# Shaping a minibinder for L-rhamnose mutarotase

The starting design is a helical minibinder of 94 residues that lays its second helix across a strand and the neighboring loops of L-rhamnose mutarotase from Chloroflexota. All structures and effects on binding here are computed, not measured.

Target sequence: MFSIGTVMTLKPSGYAGYKKAHDEIWPELAKLISDAEISMSIYKHEDLLFIHAIAPSEDRWNSIGGEVTDKWYEYMTEFLVTGPDGKTIVTPLPEAFSFGMFSKQ

Starting binder: GPEEQAIIEEDLAITKELLELSQAQLARLKAQAEEGDSEDIQIQIQLLEQQVAYNMFYIEYLKDPPEEEIEELMKDIAEARPRELARIAELRAQ

At the center, binder Q50 hydrogen bonds to the target's strand. To one side, binder I43, Q46 and L47 cover the target loop carrying T91 and P94. To the other, binder A53, Y54, F57, Y58 and Y61 gather around target V81 and P12. From the third helix, E69 reaches target S13 and R83 reaches target E46.

## The edges of the interface

Binder Y58 rests against target P12. What does Y to K at position 58 do to the interaction?

It tightens the predicted interaction, and this mutant becomes the running best. Lysine still lies against P12, while binder Y61 trades its hydrogen bond to target S13 for a packing contact. A slender side chain may suit this edge better than a ring, though the contacts do not establish why.

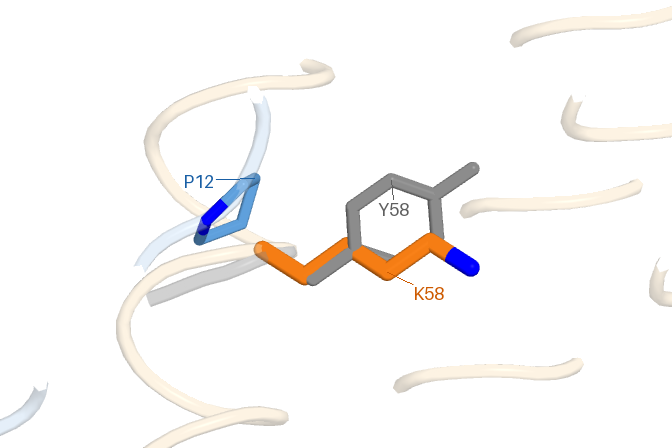
Y to K at position 58 beside target P12, with the old side chain gray, the new one orange and the target blue. Here and below, any dashes link polar atoms that lie close in one sampled model; the text counts only contacts that most of the models share.

Binder E34, on the first helix, makes no lasting contact with the target. Does E to A at position 34 compromise recognition?

No, predicted recognition is essentially unaffected, and the running best stands. Alanine does not engage the target either, which probably explains the indifference.

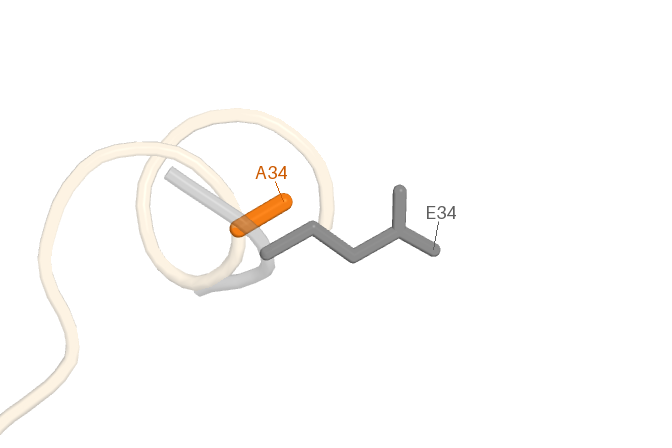
E to A at position 34, with no target residue near enough to draw.

Binder I43 leans on target P94. Does binding rise after I to M at position 43?

No, predicted binding falls sharply, so isoleucine stays. Methionine still reaches P94, but binder Q50 loses its backbone hydrogen bonds to target V7 and T9 and its contact with M8. The longer side chain may shift how the helix sits, disturbing the center from a distance.

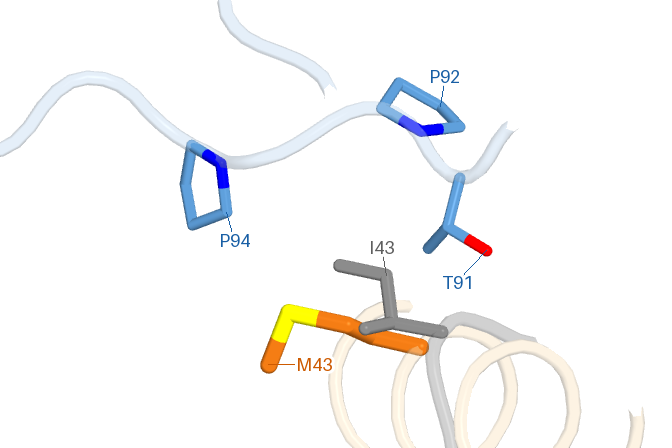
I to M at position 43, with target T91, P92 and P94.

Binder R83 lies against target E46 and forms a salt bridge with it. How does affinity change with R to H at position 83?

Predicted affinity falls, and arginine is kept. Histidine has no stable contact with the target. Being shorter and mostly uncharged, it probably cannot replace the pairing with glutamate.

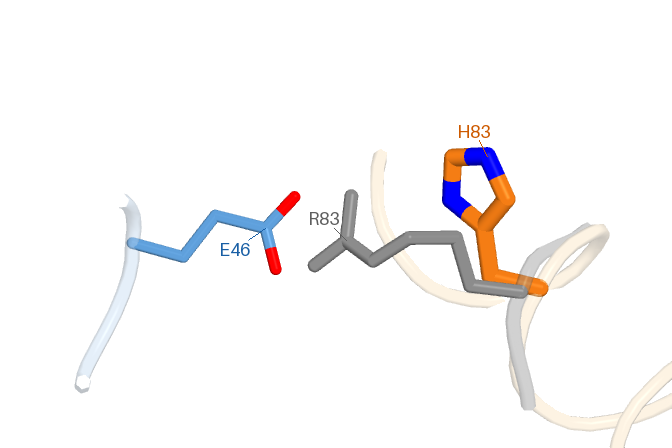
R to H at position 83, with target E46.

## The central strand

Binder Q50 hydrogen bonds to the backbone of target V7 and T9 and the side chains of T9 and T91, and touches M8 and I89. Does Q to Y at position 50 make the binder less effective?

Yes, it is predicted to bind far less effectively, and the mutant is dropped. It cannot be placed reliably on the target, so its contacts are unknown. A bulky ring probably cannot stand in for glutamine's amide, which both donates and accepts hydrogen bonds in a small space.

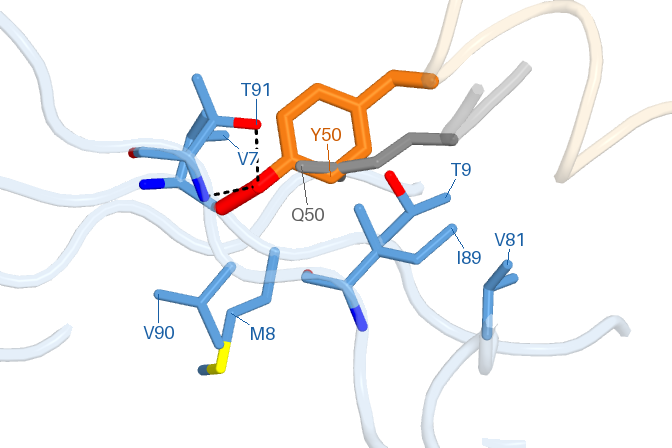
Q to Y at position 50, among target V7, M8, T9, I89 and T91.

Binder L47 packs against target T91, a helical turn from Q50 and its bonds to the strand. What happens with L to Y at position 47 plus Q to F at position 50?

Predicted binding gets much weaker, and neither substitution is kept. Again no dependable bound arrangement emerges. Phenylalanine cannot supply glutamine's hydrogen bonds, a plausible cause, but the tyrosine may contribute too.

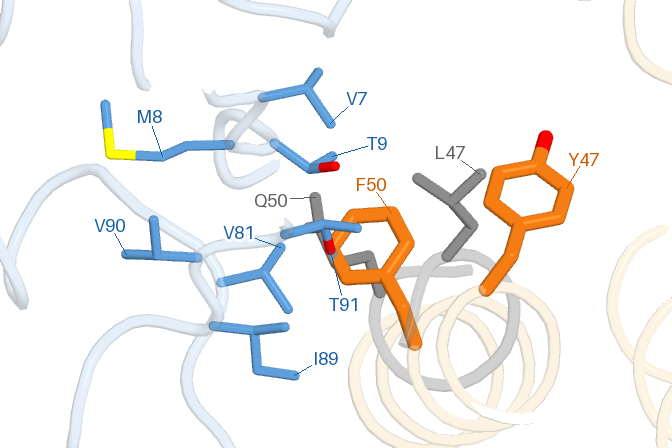
L to Y at position 47 and Q to F at position 50, near target V7, M8, T9, I89 and T91.

While Q50 holds the strand, binder F57 covers target K11, P12 and V81. What do Q to M at position 50 and F to Y at position 57 together do to the interaction?

They greatly loosen the modelled interaction, leaving the running best unchanged. M50 fits against target V7, M8, T9 and I89 without hydrogen bonding. Y57 bonds to target T82 but leaves P12. Elsewhere, binder A53 loses target V81, and binder Y61 regains its bond to S13. The missing amide is a likely cause, although this pair alone cannot show that.

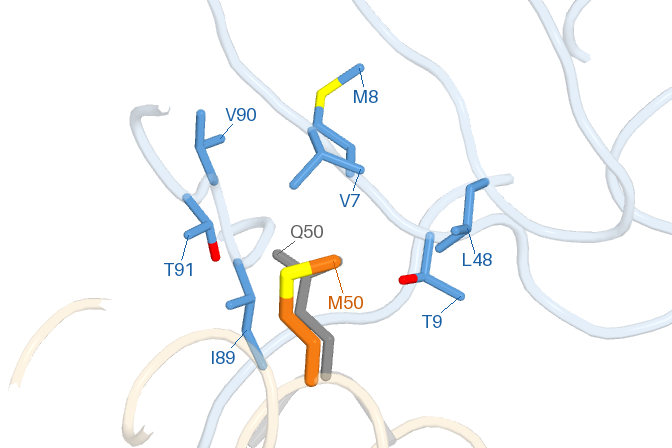
Q to M at position 50, with target V7, M8, T9, I89 and T91.

## The flanking loops

Binder Q46 touches and hydrogen bonds to target T91, whereas binder E34 has no regular partner on the target. Does E to A at position 34 with Q to S at position 46 compromise recognition?

No, predicted recognition improves, and both substitutions enter the running best. Serine keeps both interactions with T91, and binder Q50 adds packing against target T9. Since the alanine made little difference alone, serine probably drives the gain, perhaps by letting the helix settle closer.

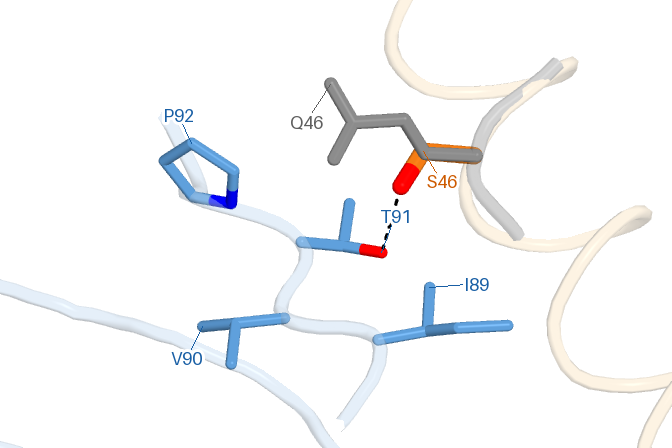
Q to S at position 46, beside target I89, V90, T91 and P92.

Binder F57 now contacts target K11, P12, V81 and T82. Does binding rise after F to Y at position 57 alone?

No, predicted binding stays about flat, and phenylalanine remains. Tyrosine keeps K11, P12 and V81 and hydrogen bonds to T82, a bond that may only repay the cost of taking its hydroxyl out of water. This tolerance also points to M50 as the trouble in the earlier pair.

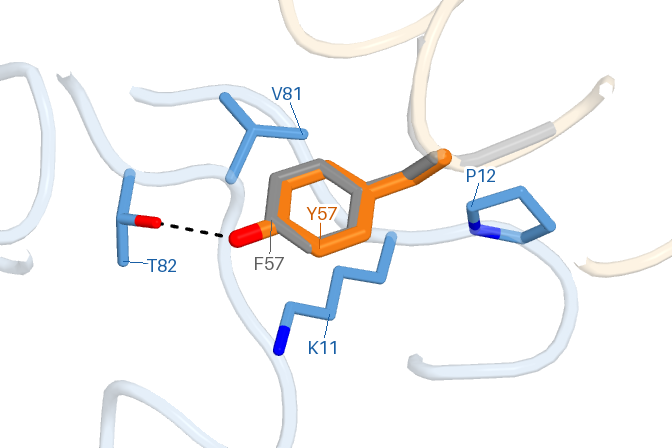
F to Y at position 57, with target K11, P12, V81 and T82.

Binder I43 still sits against target P94. How does affinity respond to I to A at position 43?

Predicted affinity falls, so the mutant is set aside. Alanine loses P94 and only grazes target T91. With methionine also faring poorly, this site seems to need isoleucine's reach and shape as well as its nonpolar character.

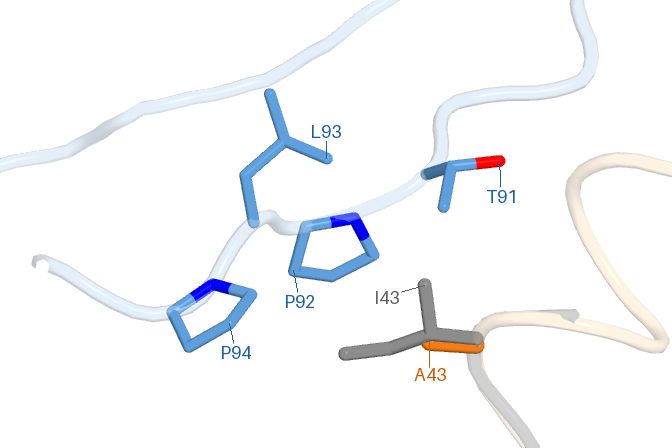
I to A at position 43, along target T91, P92, L93 and P94.

Binder E49 just brushes target I89, and binder K58 lies on target P12. Does E to I at position 49 with K to M at position 58 make the binder less effective?

Yes, it is expected to bind less effectively, and neither is carried forward. I49 packs against I89 and M58 keeps P12, so the contacts do not explain the loss. These positions may prefer charged, water-friendly side chains, but the two effects cannot be separated.

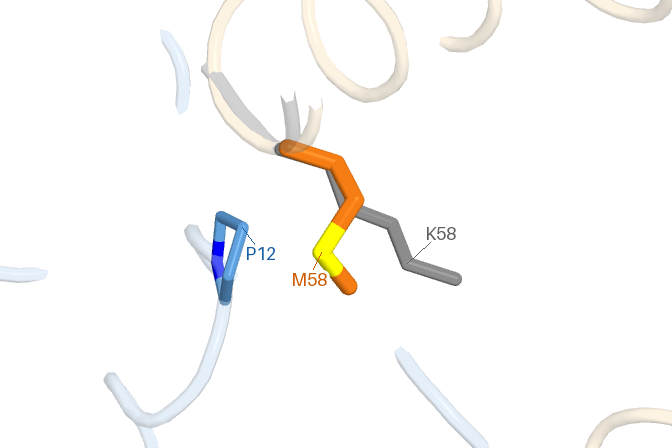
K to M at position 58, beside target P12.

Binder A53 nestles against target V81. What happens to binding with A to V at position 53?

Computed binding gets weaker, so alanine stays. Valine meets target I89 instead of V81, and binder L47 picks up target V7. The branched side chain may be too large here, nudging the helix into a less favorable fit.

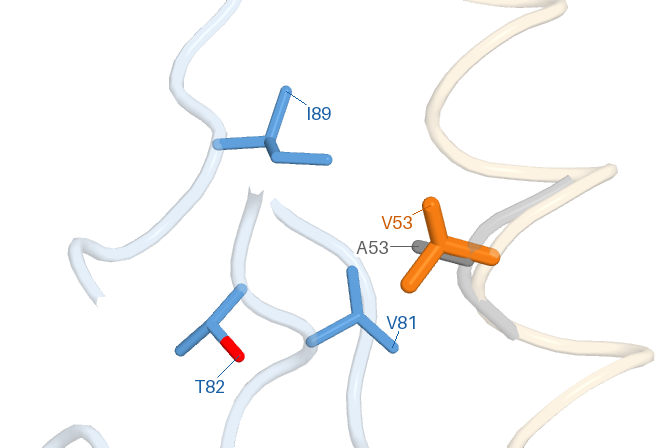
A to V at position 53, with target V81, T82 and I89.

## Around the third helix

Binder E49 skims target I89, and binder E69 hydrogen bonds to target S13. What do E to D at position 49 and E to Y at position 69 do to the interaction?

They loosen the predicted interaction, and both glutamates stay. D49 packs against I89, while Y69 scarcely reaches S13, which bonds to binder Y61 instead. Losing the hydrogen bond from E69 may matter, but neither substitution is tested alone.

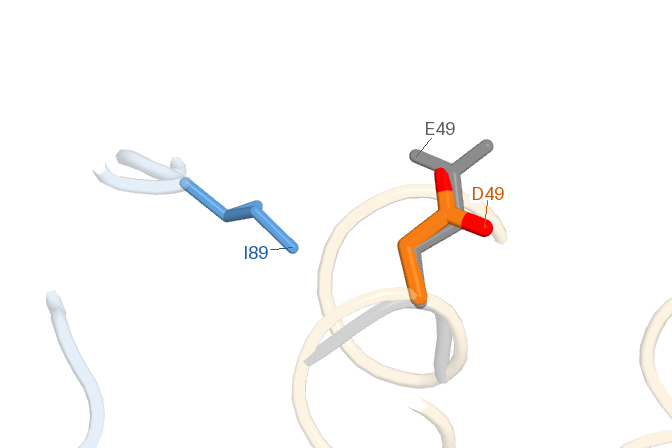
E to D at position 49, next to target I89.

Binder A80 has no persistent contact with the target. Does A to N at position 80 compromise recognition?

No, modelled recognition is about the same, and the running best keeps alanine. Asparagine finds no steady partner either, so its amide probably has little to offer here.

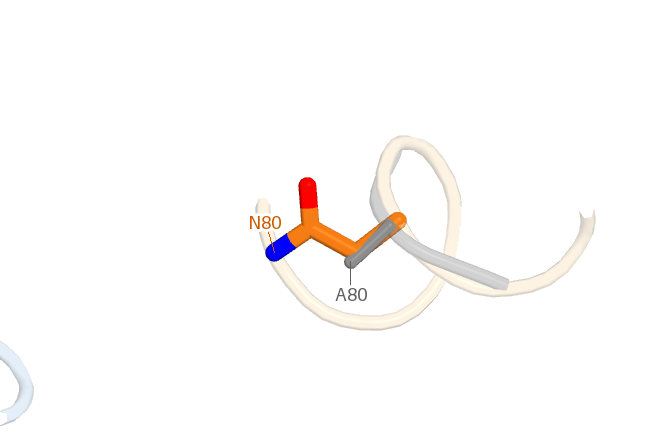
A to N at position 80, with no target residue close enough to show.

## The face of the second helix

Binder I43 and L47 rest on target P94 and T91, respectively. Does binding rise after I to E at position 43 and L to P at position 47?

No, predicted binding falls steeply, and the pair is discarded. E43 has no stable target contact, though P47 still touches T91. Binder Q50 loses its packing and backbone bond at target T9 and gains a bond to the backbone of I89. A charge is a poor partner for the nonpolar ring of P94, and proline tends to distort helices, so either substitution could be responsible.

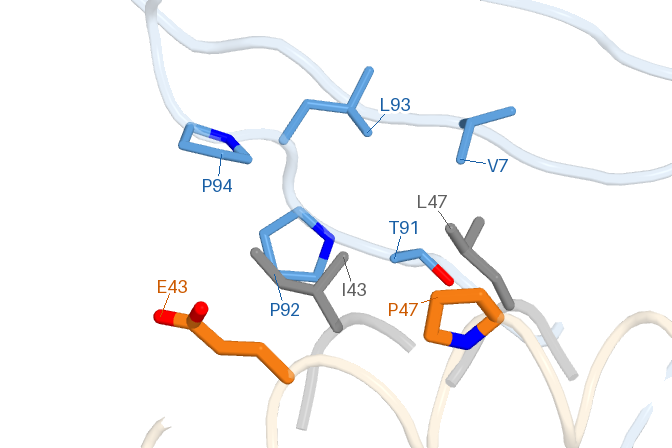
I to E at position 43 and L to P at position 47, near target V7, T91 and P94.

Binder S46 touches and hydrogen bonds to target T91, and binder A53 meets target V81. What happens with S to Y at position 46 plus A to L at position 53?

Predicted binding gets far weaker, and the running best stands. The mutant has no trustworthy placement on the target. Larger side chains plausibly hold the helix away, though their separate contributions are unknown.

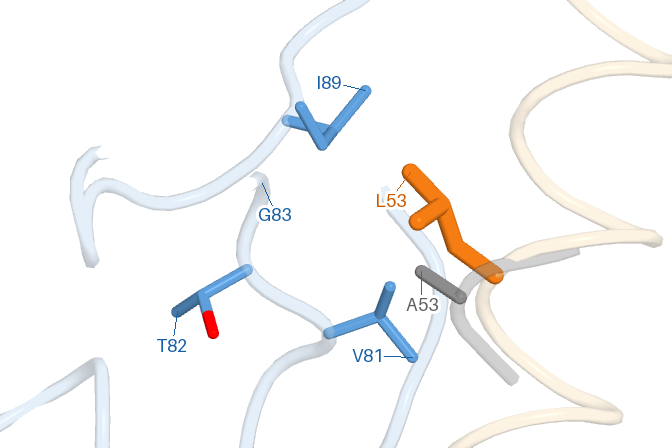
A to L at position 53, with target V81, T82, G83 and I89.

## The whole interface

The best design overall carries Y to K at position 58, Q to S at position 46 and the apparently neutral E to A at position 34. Its modelled interface is confident, and it is predicted to bind far better than the start.

Final binder: GPEEQAIIEEDLAITKELLELSQAQLARLKAQAAEGDSEDIQIQISLLEQQVAYNMFKIEYLKDPPEEEIEELMKDIAEARPRELARIAELRAQ

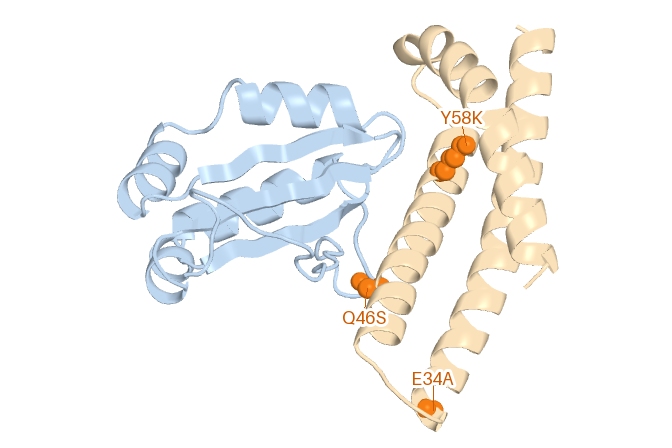
The final complex, with the target pale blue, the binder pale orange and side chains that differ from the start as orange spheres.

What does this target want from a binder?

The predictions favor glutamine at binder position 50, hydrogen bonded to the target's strand and flanked by small side chains: serine at 46 and alanine at 53. They favor isoleucine at 43 against target P94, lysine at 58 beside target P12, and arginine at 83 paired with target E46. Either phenylalanine or tyrosine serves at 57. Binder L47, Y54, Y61 and E69 also line the interface, though none is varied alone, while positions 34 and 80 tolerate the substitutions tried.

The predictions argue against replacing the central amide with an aromatic or nonpolar side chain, adding bulk at 46 and 53, lengthening or trimming the side chain at 43, and giving up the salt bridge. Glutamate at 43 combined with proline at 47 is also best avoided.